How does a small protein get a grip on a surface that mixes charged side chains with bare backbone? This site on a DUF3168 domain-containing protein posed that problem, with aspartates and glutamates scattered among glycines and tyrosines. The starting design was a minibinder of 64 residues.

The target sequence: MTTTTTELPAVPSIGVNGLTWRKITDQIVAGLEGGISYWAASFKPEGEIKTDVSPWYDDEKFWARGGWKINVETHEDGTEVITPEKLAAALQWLADNHLWRIQQIVKETGDAETGDVFIQACVFKDIVYG

The starting binder: MRPYRPVKKPPEEVRPILERAKARYRRQGRSLAELRADALRGYERYGQAEEILAVLEEVLGVRR

Co-folded model of the target and the binder:
Amino acid sequence: MTTTTTELPAVPSIGVNGLTWRKITDQIVAGLEGGISYWAASFKPEGEIKTDVSPWYDDEKFWARGGWKINVETHEDGTEVITPEKLAAALQWLADNHLWRIQQIVKETGDAETGDVFIQACVFKDIVYG
Amino acid sequence: MRPYRPVKKPPEEVRPILERAKARYRRQGRSLAELRADALRGYERYGQAEEILAVLEEVLGVRR
């Protein structure tokens, strides 16, 4: 397919305006590339990733379409699994408990720490490290 | 908070990360000076802020 499509599934509803899959993806990228390596030993998708985007995790279509599983290995505590349902739950948990982090994502003022916190919320439904 | 052991990234791994961040910040309408500050703050967590200064200057063109 040679056309660029902007038609993605709706982002999880968490009671805020302005959330998009691009903004969510940007924070995942920031977390993976600068935020989580002090506690996460690996971040590995299950199955084949088919994308023309490099790196694969910068592809917002991957995150938006669902059906994915990510195995997150910690240095000491074993492997956890992230799913689309856990990502949605993490967004809601942050909206309920750390709303300013959601505001960072929506307003595009986040950094690697914002991404770290988001990924921890996906994995643990908590902020465990830092 | 749990204790942790920082895992340092060599400059050659940092370079493509910063290049992607540069493109991202530009798309978001954010300054490269802001990116520099954010990156230094982030790498302080790994004890690497001083070590990445040369790569930051090279990729971002912001020295001061």

Every structure and binding change here was computed, and none was measured. At each step, a script made one or two swaps in the template, meaning the best binder so far.

The first step was R20A, in the binder's first helix, where R20 formed a salt bridge with target E33 and rested against P55. The swap appeared severely detrimental to predicted binding. No reliable bound arrangement emerged, probably because alanine supplied neither the charge nor the reach of arginine. R20 stayed.

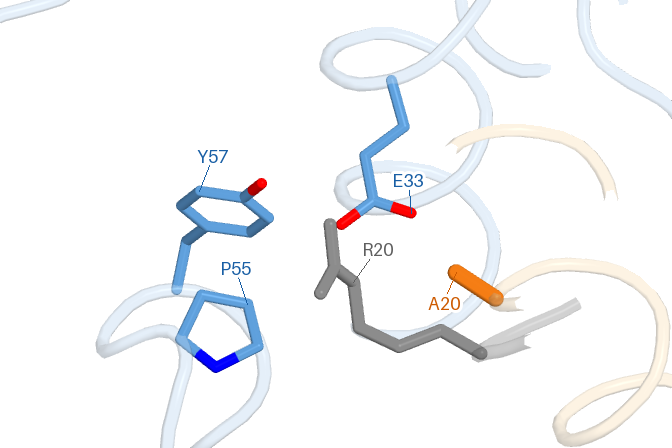
R20A near target E33, P55 and Y57, with the old side chain gray, the new one orange and target residues blue. These views use one predicted model apiece and draw its polar contacts as dashes; the text counts only contacts that most of the models share.

Y4V changed a residue in the binder's N-terminal loop that lay against target Y38. Relative to the template, it made a roughly equivalent binder in the model and was not kept. Valine touched target Y38 and Y129, suggesting that this contact did not require an aromatic ring.

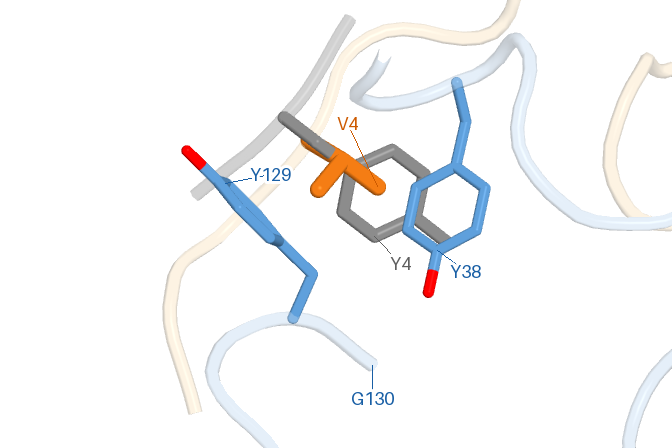
Y4V beside target Y38, Y129 and G130.

Next came V7Q with R45Y. Binder V7 grazed target S37 and H75, while R45, in the second helix, hydrogen-bonded to target Y38 and paired with D116. In this model, the pair left the binder far worse at binding, with no dependable placement on the target. Losing the salt bridge or accommodating a bulky ring might have been responsible, but V7Q could not be excluded. Both were dropped.

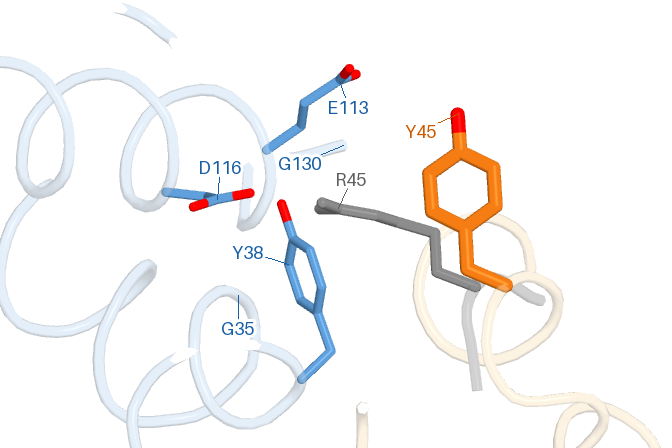
R45Y, laid onto the earlier pose, near target Y38, E113 and D116.

G42Q added a side chain to the second helix, where glycine had made no steady target contact. The binder bearing it was predicted to engage the target more tightly than the template did. Glutamine hydrogen-bonded to the backbone of target G34 and nestled against A112, although binder R45 lost its contacts with target Y38 and D116. Filling the vacant space probably helped, as might replacing a flexible glycine within a helix. G42Q entered the template.

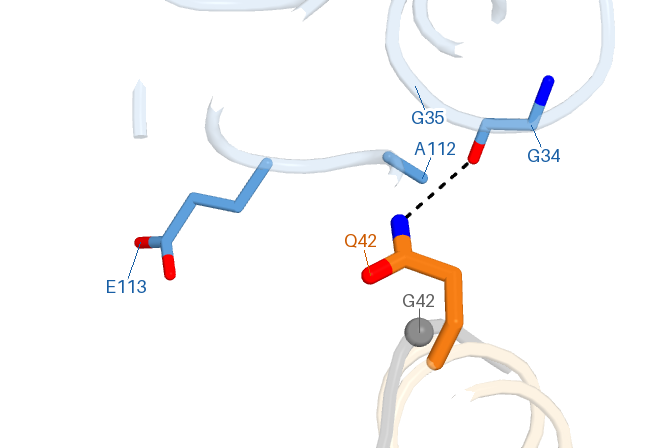
G42Q among target G34, G35, A112 and E113.

A37R altered another second-helix position with no lasting target contact. It appeared inconsequential for predicted binding and was left out. The arginine found no partner either, so positive charge seemed of little use without an acid in reach.

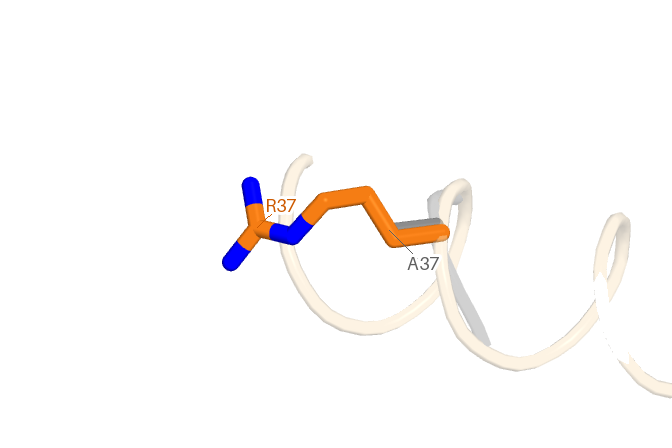
A37R, with no target residue close enough to draw.

Y4R and I17A came together, replacing binder residues that leaned on target Y38 and E33, respectively. Relative to the template, they made a poorer predicted binder. R4 held no steady contact, A17 only brushed E33, and binder Q42 lost its hydrogen bond to target G34. Thinner packing at either position could have explained the decline, and neither swap survived.

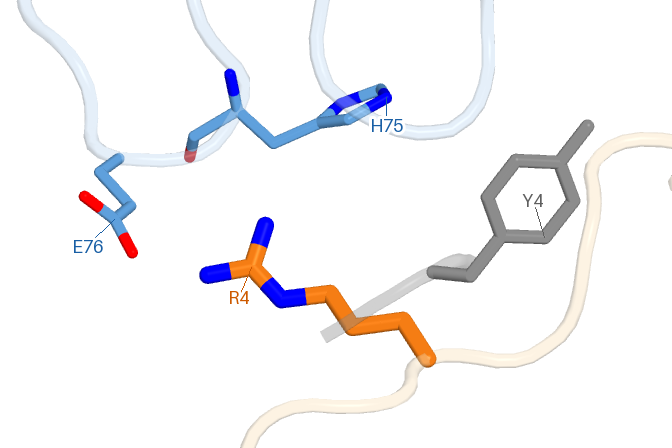
Y4R near target H75 and E76, with the old binder laid onto the new pose.

R45H replaced an arginine that by now formed a salt bridge with target E113. In this model, it left the binder no better or worse at binding. Histidine made no steady contact, which implied that this bridge was dispensable and that lost charge alone was unlikely to explain the result for V7Q with R45Y. The template kept R45.

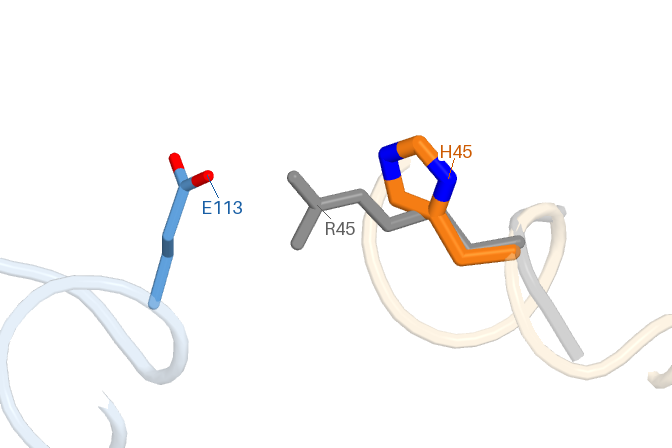
R45H beside target E113.

The following step combined Y4W, next to target Y38, with R20L, whose arginine touched target P55 and paired with E33. This binder was modelled as engaging less tightly than the template and was set aside. Tryptophan still met Y38, and leucine lay against target V29 and P55, but the salt bridge was gone, along with hydrogen bonds from binder K9 and R30. Together with R20A, this suggested that position 20 needed its charge, though Y4W may have contributed.

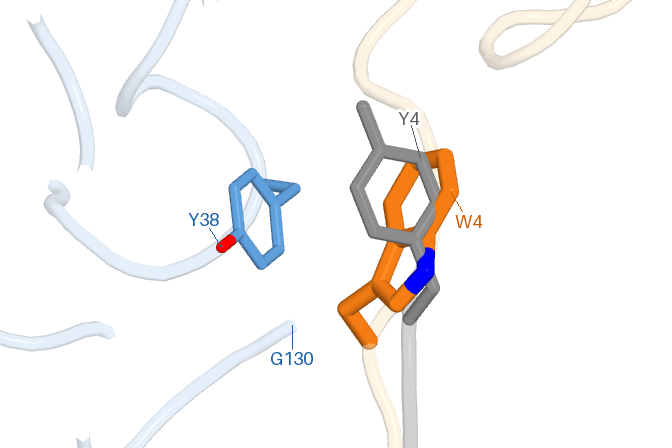
Y4W beside target Y38 and G130.

Y4A and Q42T shortened two binder side chains, one touching target Y38 and the other G34 and A112. The pair appeared neutral for computed binding, so the template stood. Alanine still reached Y38, while threonine fitted against G34 and A112 without glutamine's hydrogen bond. Occupying that space may have mattered more than the bond, although binder R45 also regained contacts with target Y38 and D116, which could have masked a cost.

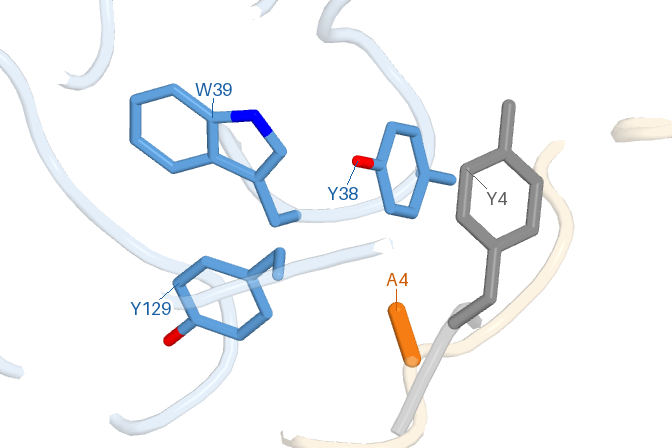
Y4A near target Y38, W39 and Y129, with the old binder laid onto the new pose.

R2E arrived with R27P. Binder R2 paired with target E76, contacted Y129 and made backbone hydrogen bonds with V128 and G130; binder R27 bridged to target D26, close to R22. Relative to the template, the swaps made a far poorer predicted binder, with no trustworthy docked structure, and were discarded. Glutamate might have repelled E76 and proline might have disrupted the first helix, but their effects could not be separated.

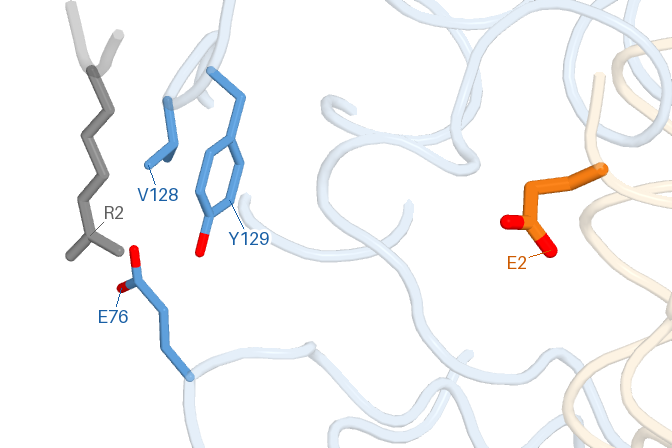
R2E, laid onto the earlier pose, near target E76, V128 and Y129.

R24N changed a first-helix residue that pressed against target D26. In this model, it left the binder much worse at binding, and R24 remained. Asparagine only skimmed target D26 and V29, and binder K9 lost its hydrogen bond to target S37. A long, positive side chain probably suited this acidic spot, though the contacts did not fully account for so large a drop.

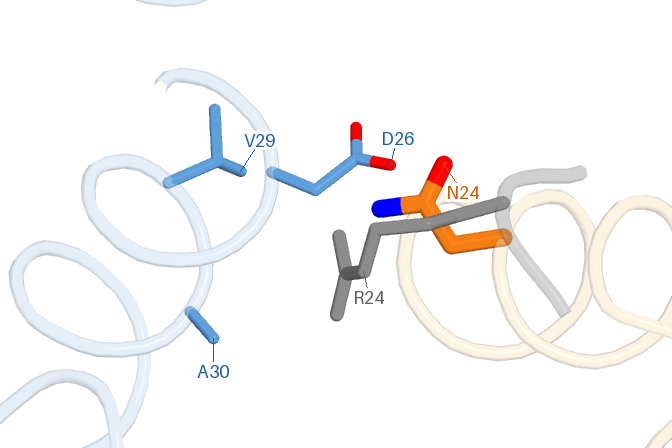
R24N beside target D26, V29 and A30.

M1R and R2K edited the binder's tip, where M1 lay on target Y129 and G130, and R2 held target E76 and the stretch from V128 to G130. The binder bearing both was expected to engage more tightly than the template did. R1 spread across target I127, V128 and G130. K2 preserved the salt bridge and backbone hydrogen bonds, giving up a hydrogen bond to Y129 while adding packing against V128. A closer fit along the target's C-terminal tail was a plausible reason, though neither swap could be credited alone. Both joined the template.

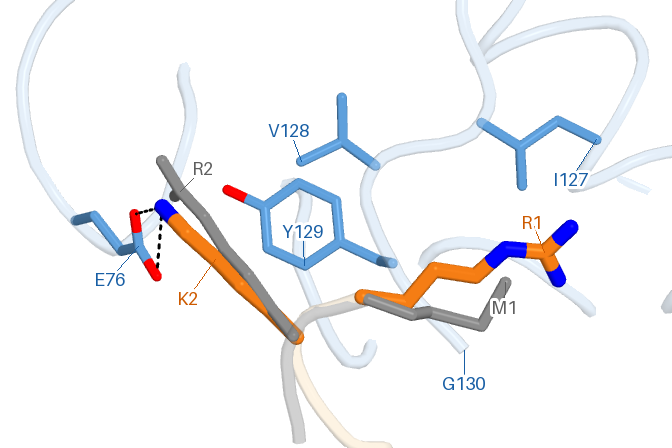
M1R and R2K near target E76 and I127 through G130.

R1F then put an aromatic ring in place of the arginine lying along target I127, V128 and G130. It appeared detrimental to predicted binding and was not adopted. Phenylalanine scarcely reached G130, and binder K2 lost its backbone hydrogen bond to that residue. A flexible side chain seemed to follow this tail better than a rigid ring.

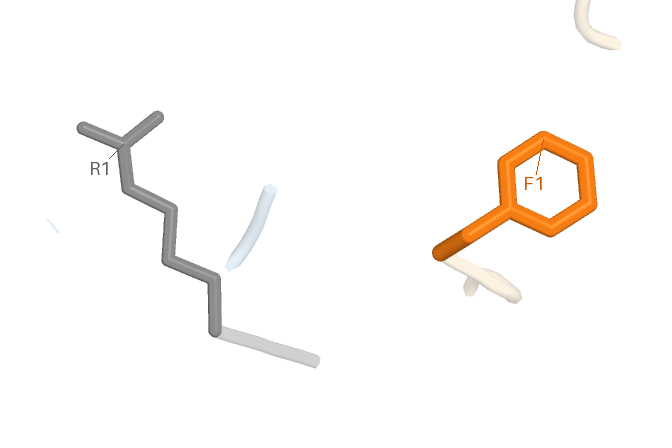
R1F, with the old binder laid onto the new pose and no target residue close enough to draw.

R27K exchanged one positive residue for another at the salt bridge with target D26, near R22. Relative to the template, it made a poorer binder in the model, so R27 stayed. Lysine kept the bridge but pressed against the positive R22, while binder Y46 lost contact with target Y38. Crowding of like charges was a possible cause, though the contacts offered no clear answer.

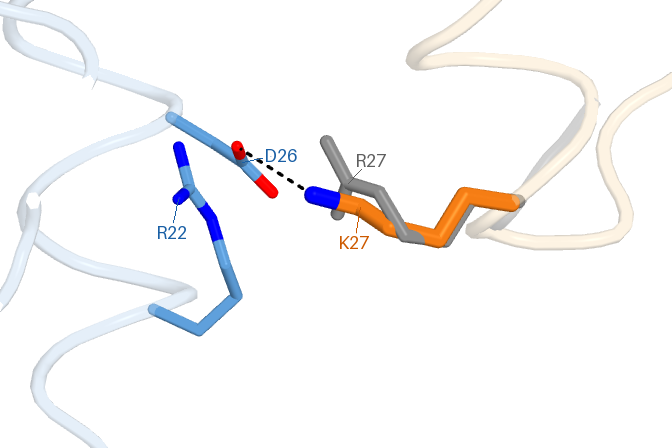
R27K beside target R22 and D26.

K2T and R41Q replaced the binder's salt-bridge partners for target E76 and D111, with K2 also bonded to the tail's backbone. In this model, they left the binder far worse at binding and were rejected. T2 only grazed target E76 and Y129, its backbone hydrogen bonds were gone, and Q41 had no steady contact. Releasing two attachment points probably caused the loss, in unknown shares.

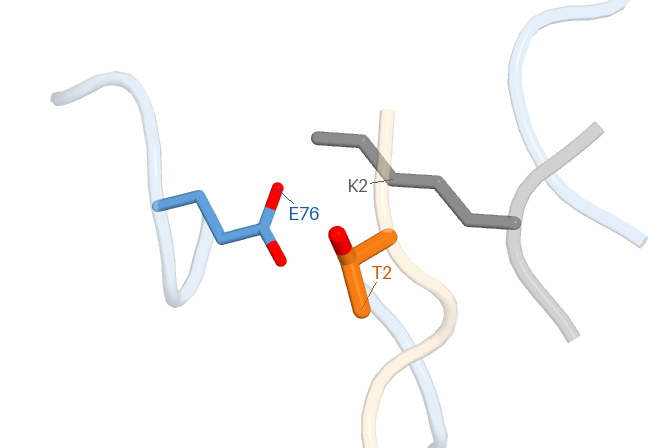
K2T near target E76, with the old binder laid onto the new pose.

R5Q was paired with Q28R. Binder R5 lightly touched target Y38 and H75, while binder Q28 hydrogen-bonded to target D26 and rested on E108. The variant was predicted to engage far less tightly than the template did and was not kept. Q5 still brushed Y38, R28 formed salt bridges with both D26 and E108, and binder R24 gained one with target E33. These contacts did not explain the result, a reminder that extra salt bridges need not improve a design.

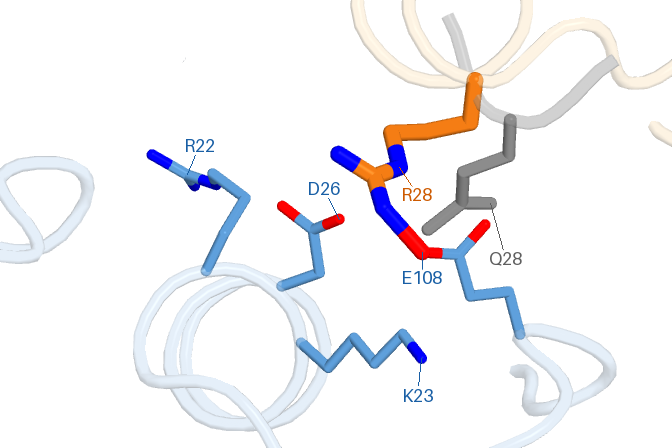
Q28R among target R22, K23, D26 and E108.

The best design overall carried M1R, R2K and G42Q. It had a confidently modelled interface and was predicted to bind far better than the start.

Its sequence: RKPYRPVKKPPEEVRPILERAKARYRRQGRSLAELRADALRQYERYGQAEEILAVLEEVLGVRR

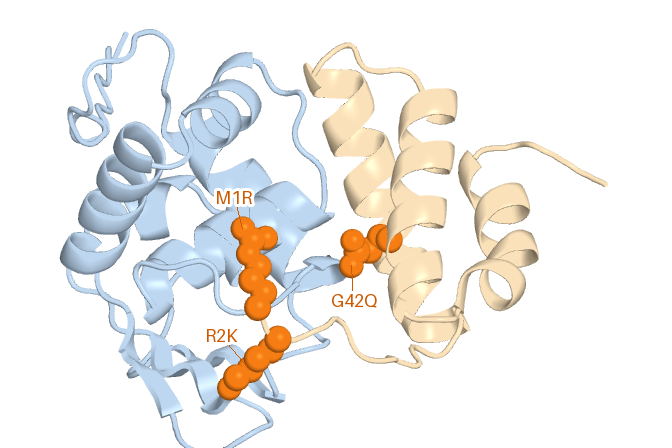
The final complex, with the target pale blue, the binder pale orange and the side chains from M1R, R2K and G42Q as orange spheres.

For this target, the predictions favored long, positive side chains placed at particular acids: binder R20 at target E33, and binder R24 and R27 at target D26. Binder K2 at target E76 and binder R41 at target D111 fitted that pattern, though both were changed only in paired swaps. The predictions also favored a flexible R1 and K2 running along the target's tail with backbone hydrogen bonds intact, and glutamine, or perhaps threonine, at binder position 42 against target G34 and A112.

Binder positions 4, 37 and 45 tolerated some variation without predicted gain. The changes to avoid were shortening R20 or R24, replacing R27 even with lysine, putting phenylalanine at position 1, and stripping the charges from positions 2 and 41 together.